User: The target is a conserved protein from Sulfolobaceae, with this sequence: MSLIDIMWKLVNYSIPLANDDFETYLTKDGTITEEGLNLWKDAIKAIREAYSKIDKGDKQSSFKLLSQALEKLNSIKSNKPLPPDAKVRFEEVKNNVSKAIELLKS

The starting design is a 68-residue minibinder: MSEFERRAEELVRLLEEAVANPDDAELARELKREYKEFARDVSGEQIDEVPDPYRPAFEAIQEVILRA

Predicted starting complex, target first:
Amino acid sequence: MSLIDIMWKLVNYSIPLANDDFETYLTKDGTITEEGLNLWKDAIKAIREAYSKIDKGDKQSSFKLLSQALEKLNSIKSNKPLPPDAKVRFEEVKNNVSKAIELLKS
Amino acid sequence: MSEFERRAEELVRLLEEAVANPDDAELARELKREYKEFARDVSGEQIDEVPDPYRPAFEAIQEVILRA
């Protein structure tokens, strides 16, 4: 998959699916703290901005934004194990961000 | 027409209705619900193969959903 294809999938598929988990039940039942939700929100905002930068050909800004996003995603702590489906969706987001970062290095 | 394409066309029609009626919060909520159900039902491989006509539409859906 190309860089633009990975970013499109992140913005339009991976993130919306995982975001539903964060906004509906993960925060309400205490699995994710308010700090964790804020990290999530900051990370997905950075990913969306990186998509815009890639579309404009600004690979340097997008690399920085995606690296910052991955760092934030990796910093999210949970009080309880994520439900299996939520974990899969969250890991898909992290995996696609990592793939995009690797493509930007090449 | 595949099932994927049939459901994608339904989302496009709902998107068009929501865009035509931007003050109708119920349309935006319905679009959000229907897109969520669609996305949960399709695989990552199906999304990788999405035909070009639907890619801009799905981006526009996200814009409507994020404002709702």
């Amino acid at each position: 998959m190309s860089l633009i294809d990975i970013m499109w999938k992140l913005v339009n598929y991976s993130i919306p699916l995982a975001n539903d988990d964060f906004e509906t039940y993960l925060t309400k039942d205490g699995t994710i703290t308010e700090e964790g939700l804020n990290l999530w929100k900051d990370a997905i905002k950075a990913i969306r901005e990186a998509y815009s930068k890639i579309d404009k050909g600004d690979k340097q800004s997008s690399f920085k934004l995606l690296s910052q996003a991955l760092e934030k995603l990796n910093s999210i702590k949970s009080n309880k194990p994520l439900p299996p489906d939520a974990k899969v969706r969250f890991e898909e987001v992290k995996n696609n961000v990592s793939k995009a970062i690797e493509l930007l290095k090449s | 027409m595949s099932e994927f394409e049939r459901r994608a066309e339904e989302l496009v029609r709902l998107l068009e209705e929501a865009v035509a009626n931007p003050d109708d919060a119920e349309l935006a909520r319905e679009l959000k619900r229907e897109y969520k159900e669609f996305a949960r039902d399709v695989s990552g491989e199906q999304i990788d193969e999405v035909p070009d006509p639907y890619r801009p539409a799905f981006e526009a859906i996200q814009e409507v959903i994020l404002r709702a």

How does it sit on the target?

Expert: The structures and binding effects described here are all computed, not measured. The binder lies against a mostly helical surface. Its I47, V50, R55, F58 and E59 surround target W8, while its A39, I47 and the backbones of V42 and G44 meet target Y13. Binder Y35 and Q62 reach target N12. Salt bridges join binder R40 to target D20 and D21, binder D48 to target K9, and binder R55 to target D5. This design is our first template, meaning the best design so far, from which each candidate is made.

User: What does Y35M do in the binder's second helix?

Expert: It brings a large predicted loss. Y35 hydrogen-bonds to the backbone of target N12, and with methionine there the binder cannot be placed reliably. Methionine has neither the hydroxyl nor the rigid ring that positions it, so either may be what is missed. The template stays.

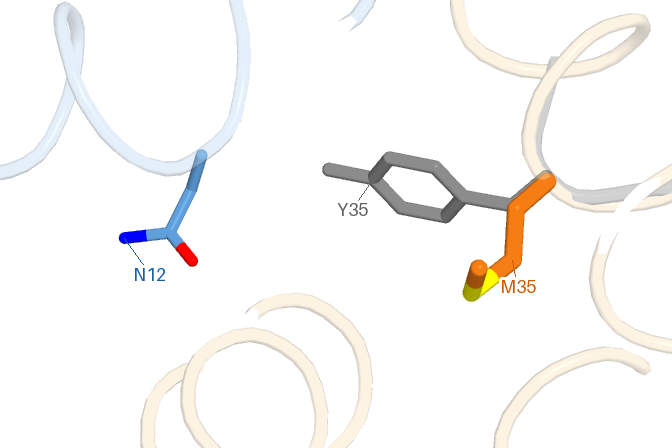
Y35M near target N12, laid onto the template's pose, with the old side chain in gray, the new one in orange and target residues in blue. Each close-up shows one of several predicted models, with close polar atoms joined by dashes; the text counts only contacts that most of the models share.

User: And V42I, in the loop after that helix?

Expert: Predicted binding is about the same, so V42 is kept. Both residues hydrogen-bond to target Y13 through their backbone, which may be why an extra methyl group matters little. Elsewhere, the backbone hydrogen bond between binder R55 and target W8 drops out, at no evident cost.

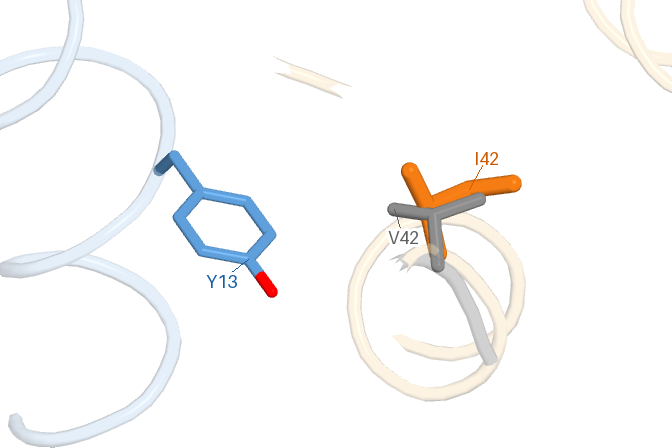
V42I beside target Y13.

User: How does R55P fare in the fourth helix?

Expert: This candidate is far less likely to bind, by the model, and is set aside. R55 pairs with target D5, lies against target W8 and shares a backbone hydrogen bond with it. The proline version has no dependable bound arrangement. Proline removes the charge and the long side chain and can also distort a helix, and any of these could contribute.

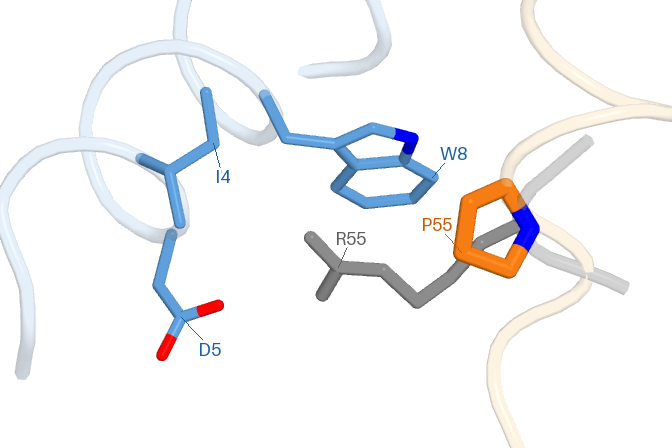
R55P laid onto the template's pose, with target I4, D5 and W8.

User: What about V50Y, in the loop before the fourth helix?

Expert: It is expected to be a much weaker binder, so valine stays. V50 rests against target W8, whereas tyrosine finds no lasting contact with the target. The space beside W8 probably suits a compact hydrophobic group better than a long aromatic one.

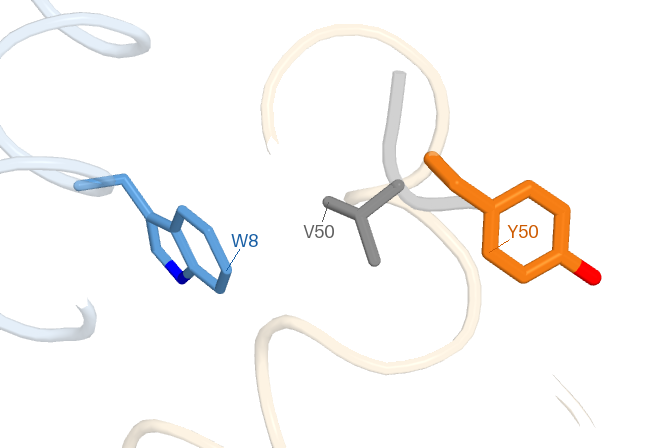
V50Y next to target W8.

User: What happens with E59D, in the fourth helix?

Expert: That is a predicted gain, and the candidate becomes the template. E59 touches and hydrogen-bonds to target W8 and Y51. Aspartate, one carbon shorter, keeps its hold on Y51 but leaves W8 and hydrogen-bonds to target N12. The shorter reach seems to place the carboxylate well between N12 and Y51, even though binder R40 loses its contact with target L17.

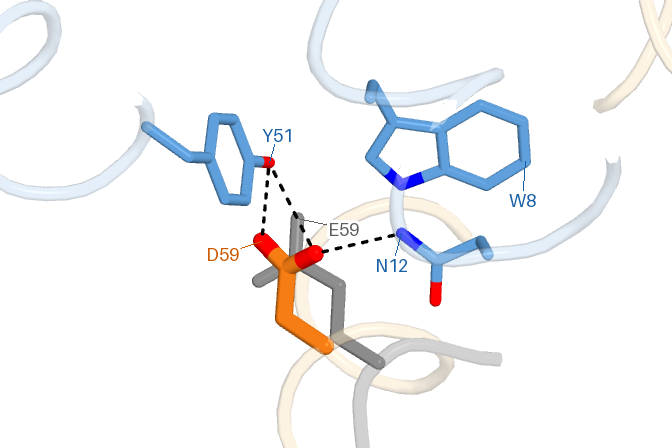
E59D among target W8, N12 and Y51.

User: With D59 in place, what does V50Y do?

Expert: Predicted binding is weaker, and the edit is dropped. Tyrosine again gives up the valine's contact with target W8 and forms no stable replacement. Binder R40 returns to target L17, but that apparently does not compensate.

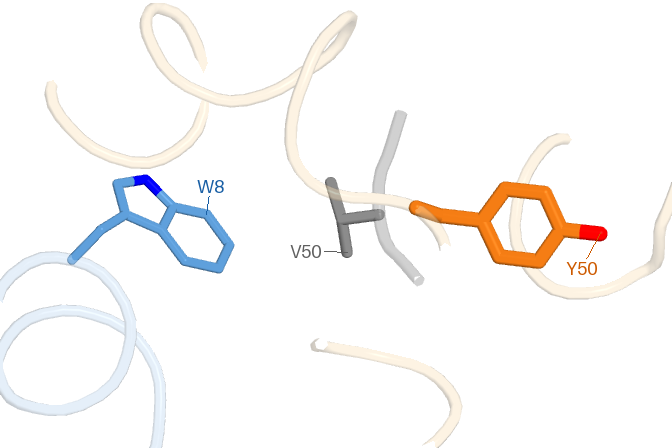
V50Y in the D59 template, with target W8.

User: How about R55Y?

Expert: The predicted loss is large, so R55 remains. In place of arginine's links to target D5 and W8, there is no trustworthy placement of the binder. Tyrosine fits a helix more easily than proline does, which suggests that this position needs more than an intact helix, perhaps a flexible, positively charged side chain.

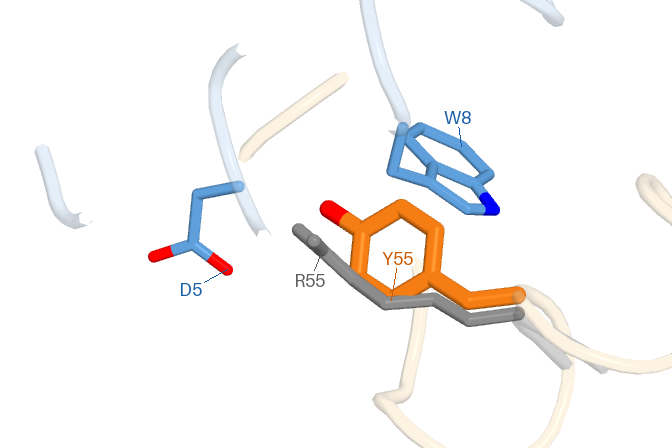
R55Y laid onto the template's pose, with target D5 and W8.

User: What if D48P, in the third helix, is combined with R55A?

Expert: By the model, the pair makes binding far less likely, and neither edit is kept. In the template, D48 touches target M1 and forms a salt bridge with target K9, while R55 engages target D5 and W8. The candidate lacks both charges and settles into no convincing complex. Proline may also strain the third helix, but the loss cannot be divided between the edits.

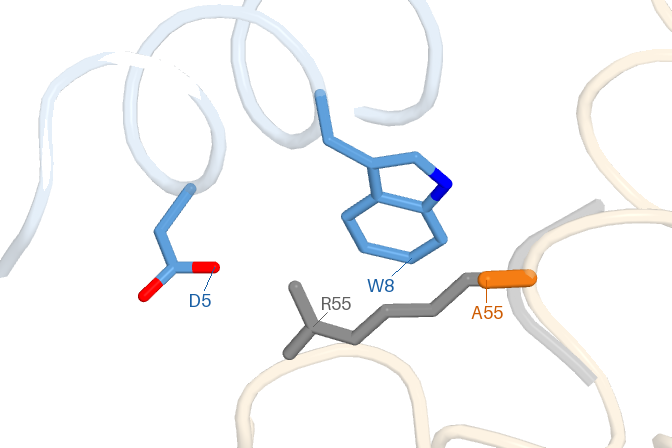
R55A from the paired edits, laid onto the template's pose, with target D5 and W8.

User: Back in the second helix, what does K36A do?

Expert: Predicted binding is much weaker, and the template is unchanged. Here K36 lies against target D20 and forms a salt bridge with it, while with alanine the binder's position becomes uncertain. Alanine removes charge and bulk together, so this candidate alone cannot say which matters.

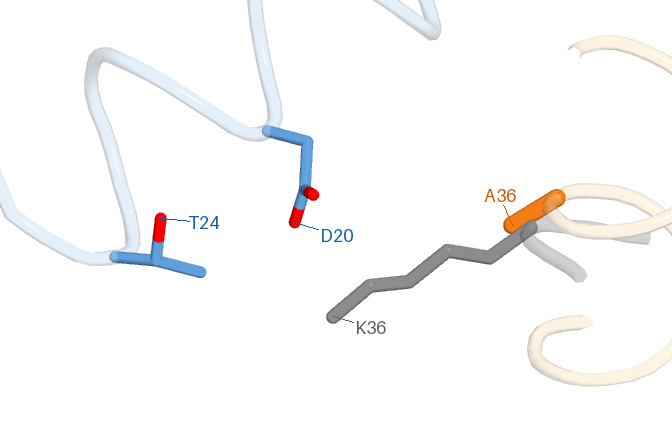
K36A laid onto the template's pose, with target D20 and T24.

User: And D59S?

Expert: This is expected to be a weaker binder, so D59 stays. Serine hydrogen-bonds to target W8 and N12 but lets go of target Y51. Elsewhere, binder A39 gains contact with target Y13, binder I47 leaves target K9, and binder R40 regains target L17 while nearing the like charge of target R89. Of glutamate, aspartate and serine, only aspartate links N12 with Y51, which may explain its advantage.

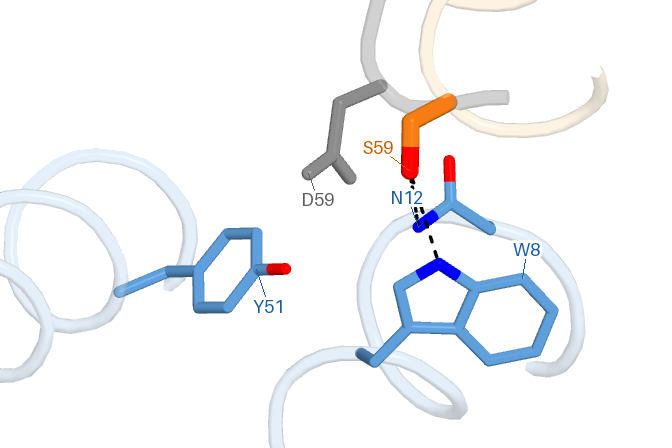
D59S with target W8, N12 and Y51.

User: What does K36I give?

Expert: It is more likely to bind, by the model, and becomes the template, with D59 carried along. Isoleucine gives up the salt bridge to target D20 but still rests against that residue and also reaches target P16. Binder K32 now pairs with target E23, and binder R40 touches target L17. Taken with the alanine result, this suggests that position 36 needs enough nonpolar bulk to cover the patch and can do without a charge.

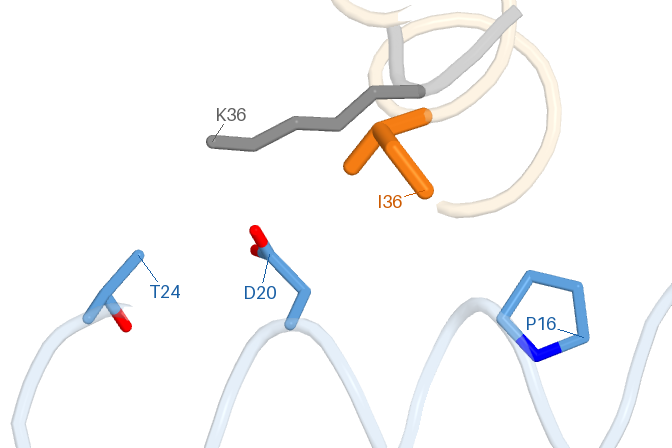
K36I with target P16, D20 and T24.

User: What about D52R together with Y54R, early in the fourth helix?

Expert: Predicted binding is stronger, and both edits join the template. Neither D52 nor Y54 has a persistent contact with the target. R52 forms a salt bridge with target D5, while R54 still has no regular partner there. Swapping a negative charge for a positive one near D5 is a plausible cause, but neither edit is tried alone, so the gain belongs to the pair.

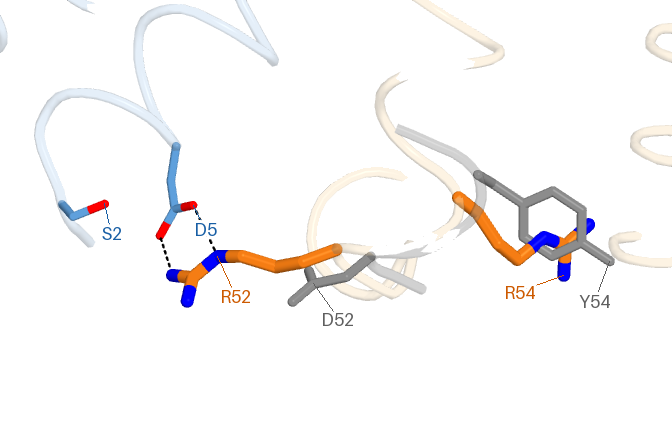
D52R and Y54R with target S2 and D5.

User: Further along that helix, how does Q62L do?

Expert: It gives a predicted loss and is not kept. Q62 sits against target N12, whereas leucine shifts to target V11. The backbone hydrogen bond between binder D59 and N12 also goes, though one appears between binder G44 and target K9. A polar amide may be a better neighbour for N12 than a branched hydrocarbon.

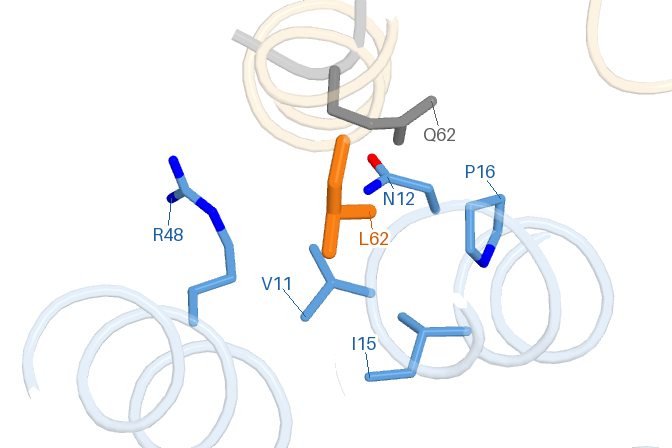
Q62L with target V11, N12, I15, P16 and R48.

User: And Q62A?

Expert: The model makes this one less likely to bind too, so glutamine stays. Alanine only grazes target V11 and N12, and binder Y35 no longer presses against N12. Binder E63 gains a salt bridge with target R48, and binder L66 reaches target I15 and P16, without making up the difference. Both replacements at position 62 loosen the fit around N12, a likely common cause.

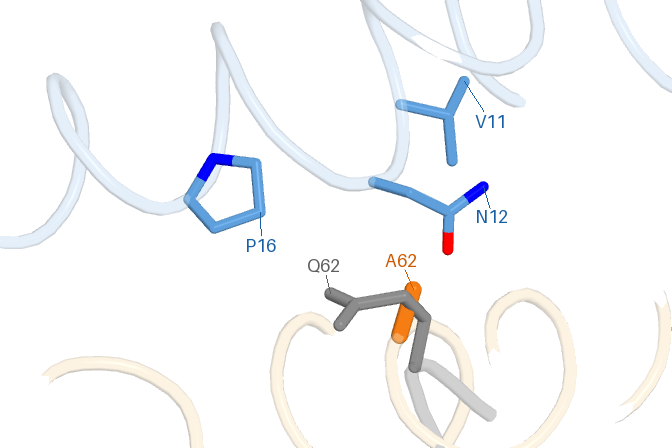
Q62A with target V11, N12 and P16.

User: What does F58Y do in the same helix?

Expert: It leaves predicted binding essentially unchanged, and the template keeps F58. Either ring lies against target W8 and N12. The ring seems to do the work, with the added hydroxyl tolerated but bringing no clear benefit.

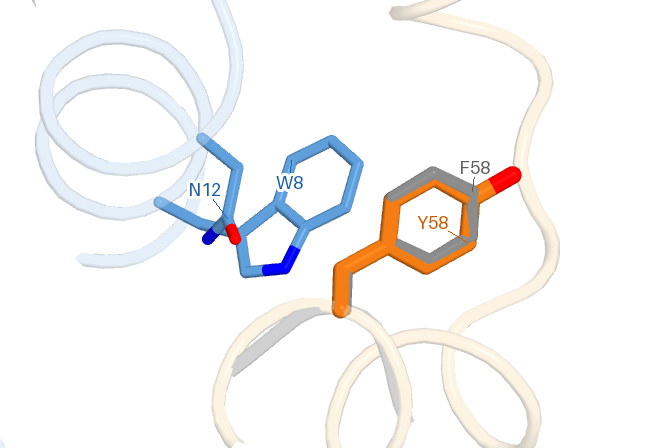
F58Y beside target W8 and N12.

User: How about A39F in the second helix with L66D in the fourth?

Expert: The candidate is expected to be a far weaker binder, and both edits are dropped. F39 keeps alanine's contacts with target Y13 and L17 and adds target N12. D66 replaces leucine's packing against target R48 with a salt bridge. Binder G44 gains a backbone hydrogen bond with target K9, while binder D59 loses one with N12 and binder R40 leaves L17. These contacts do not explain so large a loss. The ring may crowd the interface, or aspartate may be costly to shield from water, but the two effects are not separated.

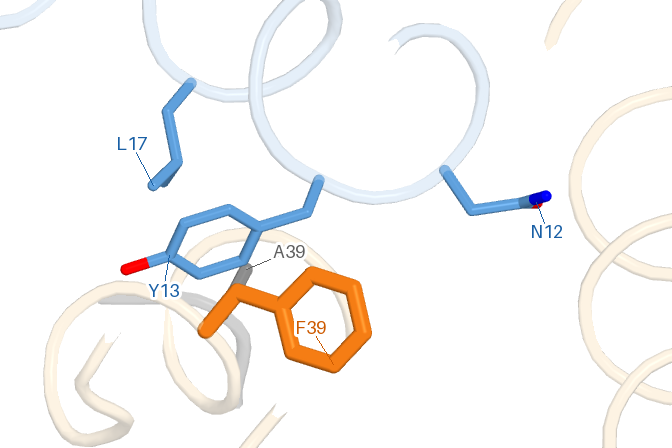
A39F from the paired edits, with target N12, Y13 and L17.

User: What happens with R55K?

Expert: It is about as likely to bind as the template, by the model, so R55 is retained. Lysine preserves the salt bridge to target D5, along with the packing and backbone hydrogen bond at target W8. Binder Y35 and A39 lose their packing against target N12 and Y13, respectively, with little apparent effect. Set beside proline and tyrosine, lysine supports the idea that this position needs a long, positive side chain.

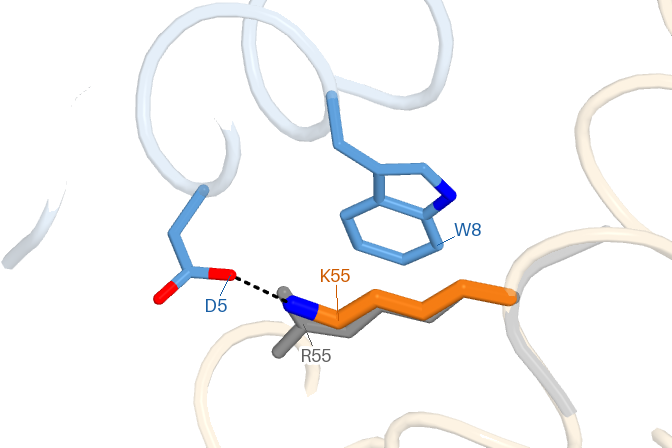
R55K with target D5 and W8.

User: Which design ranks highest overall?

Expert: The template carrying K36I, D52R, Y54R and E59D. It is expected to be a much stronger binder than the start, and its interface is predicted with confidence.

Its sequence is: MSEFERRAEELVRLLEEAVANPDDAELARELKREYIEFARDVSGEQIDEVPRPRRPAFDAIQEVILRA

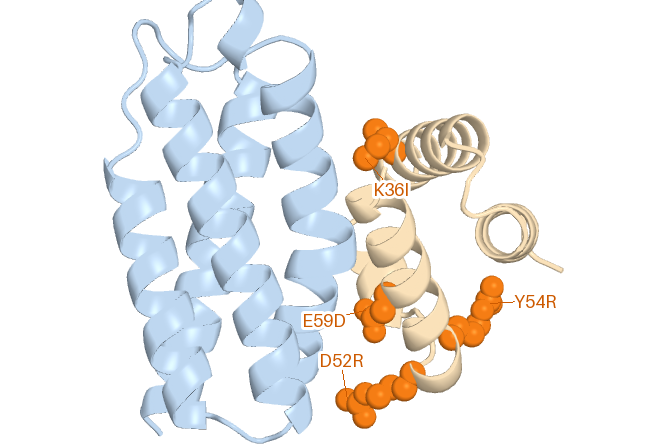
The whole final complex, with the target in pale blue, the binder in pale orange and the side chains that differ from the start as orange spheres.

User: So what does this target want from a binder?

Expert: The predictions favor a close fit around target W8, N12 and Y13. Against W8, that means a compact hydrophobic residue at binder position 50 and an aromatic ring at 58, either phenylalanine or tyrosine. Around N12, they favor binder Y35, Q62 and an aspartate at 59 that also reaches target Y51. Y13 is met by binder A39, I47 and the backbone at 42, where valine and isoleucine do about equally well.

Toward the edges, they favor isoleucine's nonpolar bulk at binder position 36, over target P16 and D20, and positive charge facing target D5. Arginine or lysine serves at binder position 55, and arginines at 52 and 54 are favored as a pair.

The edits to avoid, by these predictions, are methionine at 35, alanine at 36, tyrosine at 50, proline or tyrosine at 55, serine at 59, and leucine or alanine at 62, along with the combinations of D48P with R55A and A39F with L66D. Several of those candidates add contacts elsewhere and still rank lower, so the predictions favor preserving the fit at target W8 and N12 before extending the interface.